Designing a Helical Minibinder for a DUF302 Protein

A proline marks the spot where an exposed loop turns into a helix on our target, a bacterial DUF302 domain-containing protein. The binder is an 81-residue minibinder that meets this region with two helices. All structures and outcomes here are computed, and none comes from a measurement.

Target: MSTSDPQTIPFDGVRLRYSSTKSFDELVNAVLNDVGREPVPIDDIGKLYPDWESYEHEVQSHVGPHGFMLFGSFNHGGWIAKAGIHRKVLRLVIGNPLIAITMISHDVTAGLFAPVELLLTEEENDTSALTYVVPSSLMVVEPNPPLLSAAQALDAKLAALAADVSGT

Starting binder: SEELRKELARLEAEREAVKQAQYPPMRKSMKAYLKLLPAGGKGPDAAENRRLQAKYFKELEAIYKEWQVVDAKVRAVRRKL

In silico complex, binder last:
């Protein structure tokens, strides 16, 4: 029996897709108005604020109305057009270390799914959609009810953001 | 020894079975939680969610305790190898 084989860890992931009557550009603007338009340089902030209390205070100043800040983006729509696929697709990386710590403190491997990603897509008839994977559907490996509870608190914050920006 | 390796394999299978038992109540907790999320607003906080889902969390806590017992036995046998 080989001990070098990878461990398989299956999970029952759940995606939520929020259809919106907003155009793609309107949906992007709504999200960026909430989480911020400029990526927060979170690693640099970590270097400048060496203790938890000062770090927490600085991080809080970047947090949007639903508890998130922007860390980065991937404009898939831009490069897939070179392959003949004409559809606006934007992946946003959003998060908050003050939320992530509530999960990572119970299992550091929760860090695989923090920060979270939102996928914004152009849809038919000048509409749009926002899709993400429900964090609590991904987080628990071994039994860990405190981790599940913290992940469901994150689910609530994401659902609130998604409903608000999509206009649903 | 062969006896310890056979016991470890048995215990590891038992630990895996207990781990798998969490998935039905965890799925029920997820389904119930999603029904608690109001349209356009945030859901219950962690303490209120636990209270509202007390049945499922009680079941999950029992599974967690059982898992911890089996996991401790796994670690004890591994120390002997």

That proline is the target's Pro145. The loop before it includes Val140 through Pro143, and the helix continues through Leu148, Gln152 and Asp155. Each variant is compared with the working design, the best so far, which at first is the starting binder.

What is the expected affinity change when the binder's Leu34 goes to Gln? A large decrease. Leu34, in the first helix, rests against the target's Leu16, and with glutamine the complex cannot be modelled reliably. A polar amide is probably a poor partner for that greasy strand residue.

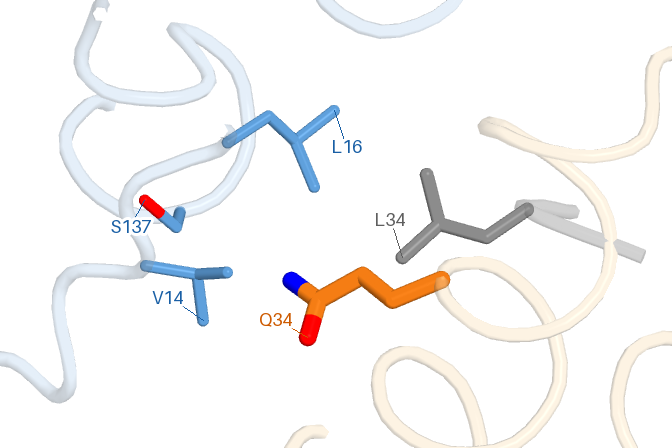
Leu34 to Gln near the target's Val14, Leu16 and Ser137, with the old side chain gray, the new one orange and target residues blue. Each close-up shows one of several predicted models, with close polar atoms joined by dashes; only those that persist from model to model count as bonds in the text.

True or false: Phe57 to Val weakens predicted binding. True. From the second helix, the ring covers the target's Pro145, Leu148 and Ser149, while valine keeps no lasting hold on them. Hydrogen bonds to the target's Gln152 and Ala156 also disappear. Valine is nonpolar too, but seems too short.

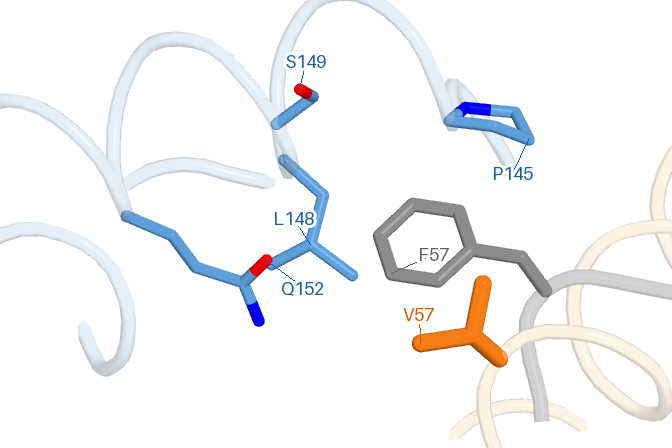
Phe57 to Val beside the target's Pro145, Leu148, Ser149 and Gln152.

Is the Asn49 to Thr variant predicted to bind more tightly than the working design? No, about as tightly. Asn49, in the second helix, hydrogen-bonds to the target's Gln152, and threonine gives up that link. The bond appears dispensable, perhaps because water can replace it, but the working design stays as it is.

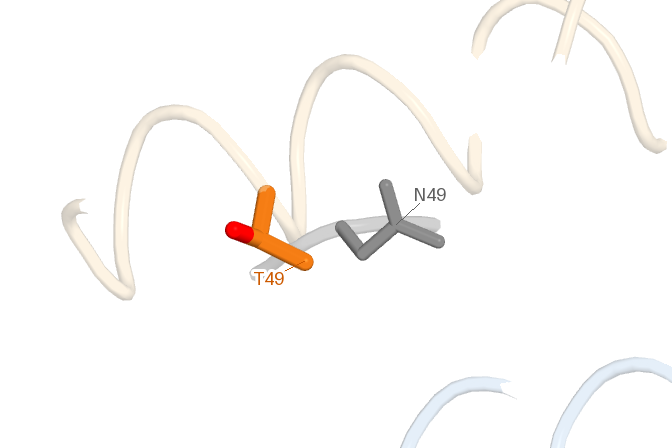
Asn49 to Thr, with the old binder overlaid on the new pose and no target residue near enough to draw.

How does Leu34 to Trp affect the computed favourability of binding? It falls sharply. The leucine's contact with the target's Leu16 again gives way to an uncertain placement. Since polar glutamine and bulky tryptophan both fare badly, this spot probably needs a nonpolar side chain of moderate size.

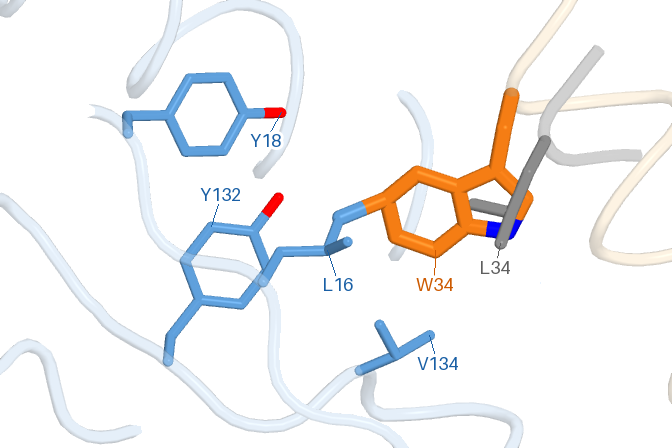
Leu34 to Trp near the target's Leu16, Tyr18, Tyr132 and Val134.

What affinity change is expected from Leu60 to Met together with Tyr64 to His? A decrease. In the second helix, Leu60 only grazes the target's Pro145 and Leu148, whereas methionine settles against Leu148. Histidine keeps the tyrosine's contacts with Pro143 and Pro145 and adds a hydrogen bond to the Pro143 backbone. These local gains do not explain the decline, and neither change can be blamed alone.

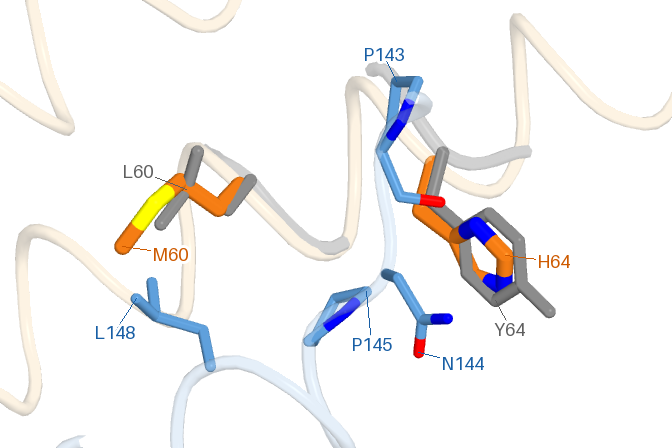
Leu60 to Met and Tyr64 to His by the target's Pro143, Asn144, Pro145 and Leu148.

True or false: Leu60 to Val makes a weaker binder in the prediction. True, and by a wide margin. Leucine's light touch on the target's Pro145 and Leu148 hardly accounts for it, yet with valine no dependable complex emerges. Shorter and less suited to helices, valine may undermine the binder's own shape.

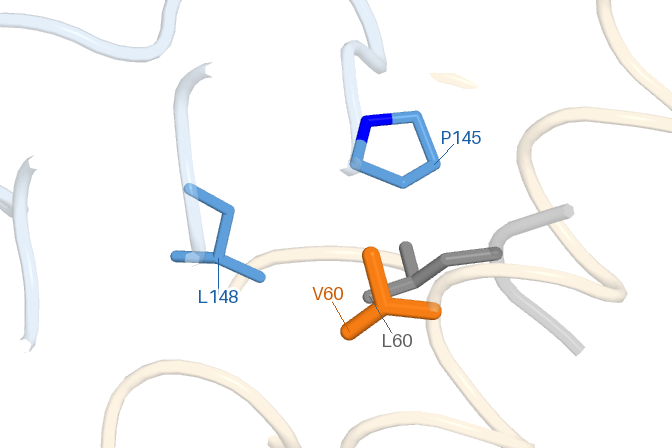
Leu60 to Val opposite the target's Pro145 and Leu148.

Does Arg50 to Val with Phe57 to Asp give tighter modelled binding? No, looser. Position 50, in the second helix, stays clear of the target either way. Aspartate loses the ring's contacts with the target's Pro145, Leu148 and Ser149, and the binder's Glu61 also leaves Pro145. A short, charged group plausibly suits this patch poorly, though the change at 50 may contribute.

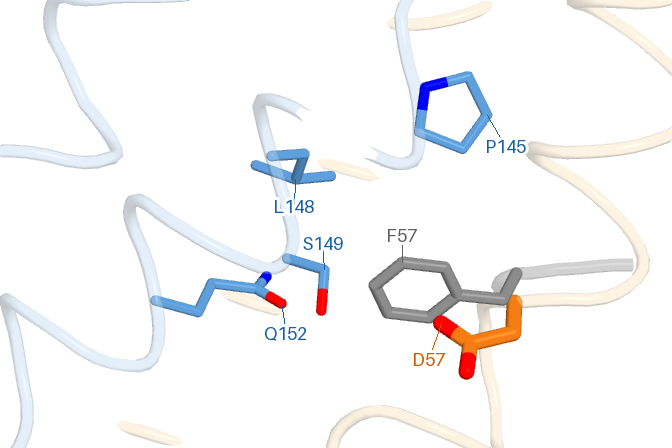
Phe57 to Asp facing the target's Pro145, Leu148, Ser149 and Gln152.

How is predicted binding affected by Gln53 to Asp plus Leu60 to Phe? It becomes less favourable. Gln53, in the second helix, skims the target's Gln152, while aspartate hydrogen-bonds to Ser149. Phenylalanine presses more fully than leucine on Pro145 and Leu148. However, the binder shifts, with its Met30 leaving the target's Ser136 and Ser137, and its Tyr33 leaving Asp155. Together, the changes may improve one helix's fit at the other's expense.

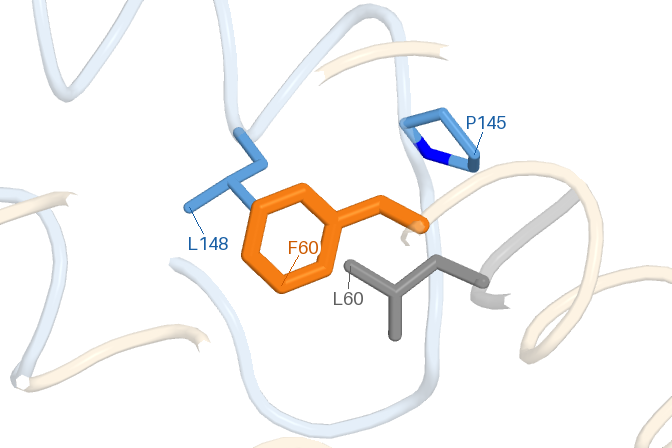
Leu60 to Phe against the target's Pro145 and Leu148.

What is the expected affinity change for Tyr23 to Val? None to speak of. This first-helix tyrosine brushes the target's Pro10, Val140 and Val141, and valine falls short of them. Elsewhere some contacts form and others break, including hydrogen bonds to the target's Gln152 and Ala156. The ring seems to add little in this pose, though the working design keeps it.

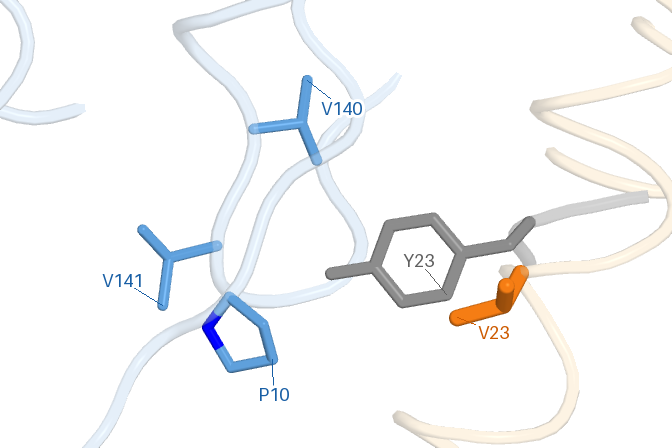
Tyr23 to Val near the target's Pro10, Val140 and Val141.

True or false: Leu60 to Val combined with Tyr64 to Thr lowers predicted affinity. True, greatly. Leu60 lies at the edge of the target's Pro145 and Leu148, and Tyr64 lies across Pro143 and Pro145, but the variant cannot be placed with confidence. Val60 alone already has this effect, so the threonine's share is unknown.

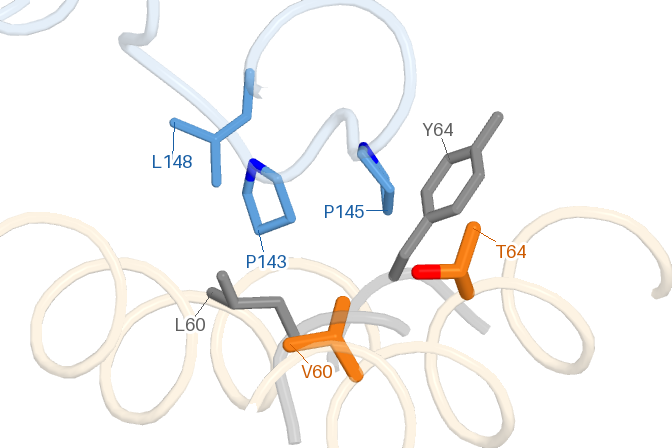
Leu60 to Val and Tyr64 to Thr near the target's Pro143, Pro145 and Leu148.

Should the Met30 to Gln variant bind more tightly, according to the prediction? No, less tightly. Met30 reaches from the first helix to the target's Val134, Ser136 and Ser137, while glutamine leaves the binder's position in doubt. The side chains are similar in length, which suggests that methionine's nonpolar character matters.

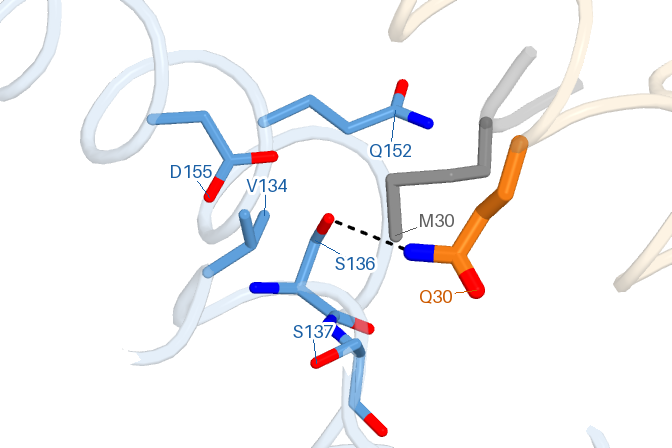
Met30 to Gln among the target's Val134, Ser136, Ser137, Gln152 and Asp155.

How does Ile63 to Leu affect the computed favourability of binding? It goes up, and this variant becomes the working design. Isoleucine, in the second helix, just reaches the target's Pro143, and leucine makes no persistent contact. The binder resettles, bringing its Tyr23 against Glu142 and Pro143, and its Met26 from Val140 to Pro143. It gives up Gln22's hydrogen bond to the target's Val141 backbone and Arg27's salt bridge to Asp12. The benefit is probably indirect, perhaps through how the two helices fit together.

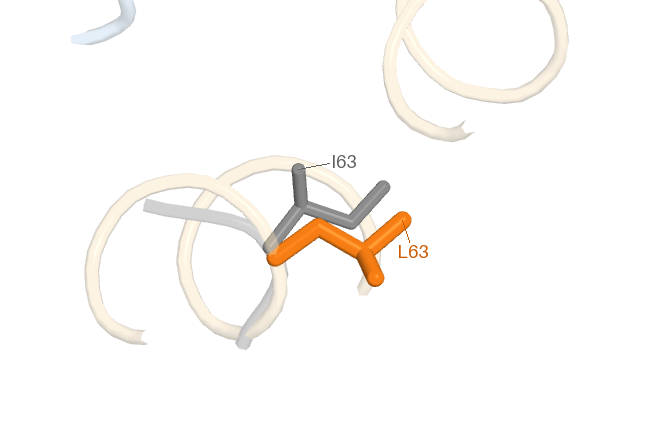
Ile63 to Leu, with the old binder superimposed on the new pose and no target residue within drawing range.

What affinity change is expected for Tyr33 to Phe? An increase, so Phe33 joins Leu63 in the working design. In the current pose, this first-helix tyrosine lies against the target's Gln152 and Asp155 and hydrogen-bonds to the Gln152 backbone. Phenylalanine keeps the packing without the bond. The hydroxyl may cost more to strip of water than its bond repays.

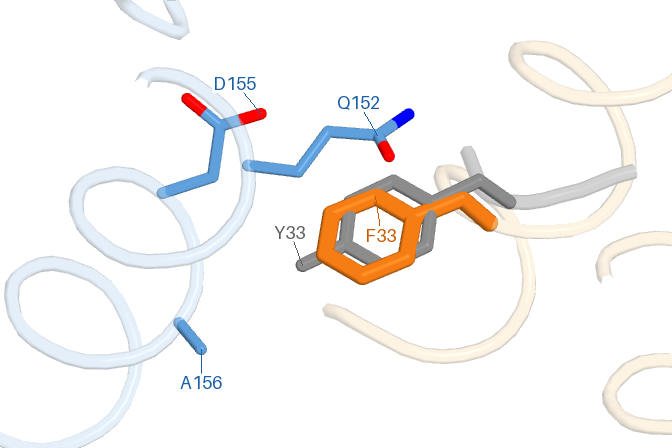
Tyr33 to Phe alongside the target's Gln152, Asp155 and Ala156.

True or false: Gln22 to Arg weakens modelled binding. True, severely, so the glutamine stays. It sits in the first helix against the target's Pro143, and with arginine no trustworthy arrangement is found. A longer, charged side chain may crowd the loop, although no contacts are available to confirm this.

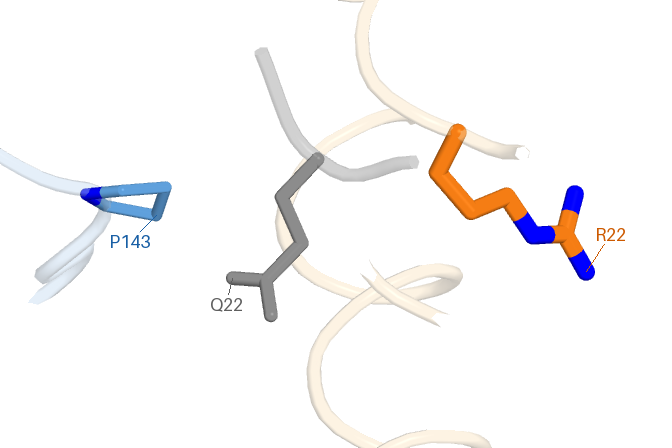
Gln22 to Arg by the target's Pro143, with the variant overlaid on the earlier design's pose.

Does Val18 to Leu with Pro38 to Val bring tighter predicted binding than the working design? Yes, and both changes are kept. In the first helix, position 18 remains away from the target and position 38 only grazes the target's Leu16, before and after. Contacts therefore do not explain the gain. Leucine favours helices more than valine does, and replacing proline restores a backbone hydrogen-bond donor, so either or both might steady the helix.

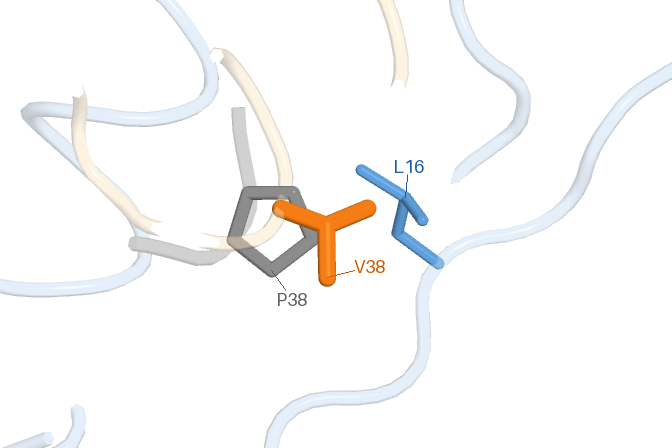
Pro38 to Val near the target's Leu16.

The best design overall carries Ile63 to Leu, Tyr33 to Phe, Val18 to Leu and Pro38 to Val. Its interface is modelled with confidence, and it is predicted to bind far better than the starting binder.

Final binder: SEELRKELARLEAEREALKQAQYPPMRKSMKAFLKLLVAGGKGPDAAENRRLQAKYFKELEALYKEWQVVDAKVRAVRRKL

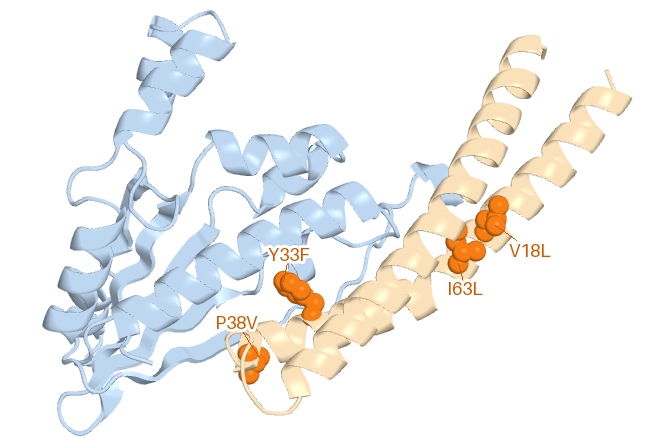
The whole final complex, with the target pale blue, the binder pale orange and the changed side chains as orange spheres.

For this target, the predictions favour broad nonpolar cover around its prolines. The binder's Phe57, Leu60 and Tyr64 surround the target's Pro145, while Gln22, Tyr23 and Met26 meet Pro143, and Lys19 forms a salt bridge with Glu142. Further along, Met30 ends up against the target's Leu148, Phe33 against Gln152 and Asp155, Leu34 against Val14, and Leu37 against Val134, Asp155 and Ala159.

The preferred side chains are a ring at 57, a ring without a hydroxyl at 33, methionine at 30, and leucine at 34, 60 and 63. The predictions argue against short residues at 57, valine at 60, glutamine at 30 or 34, tryptophan at 34 and arginine at 22. They give little reason to chase extra hydrogen bonds, and they suggest that positions with little or no target contact also deserve attention.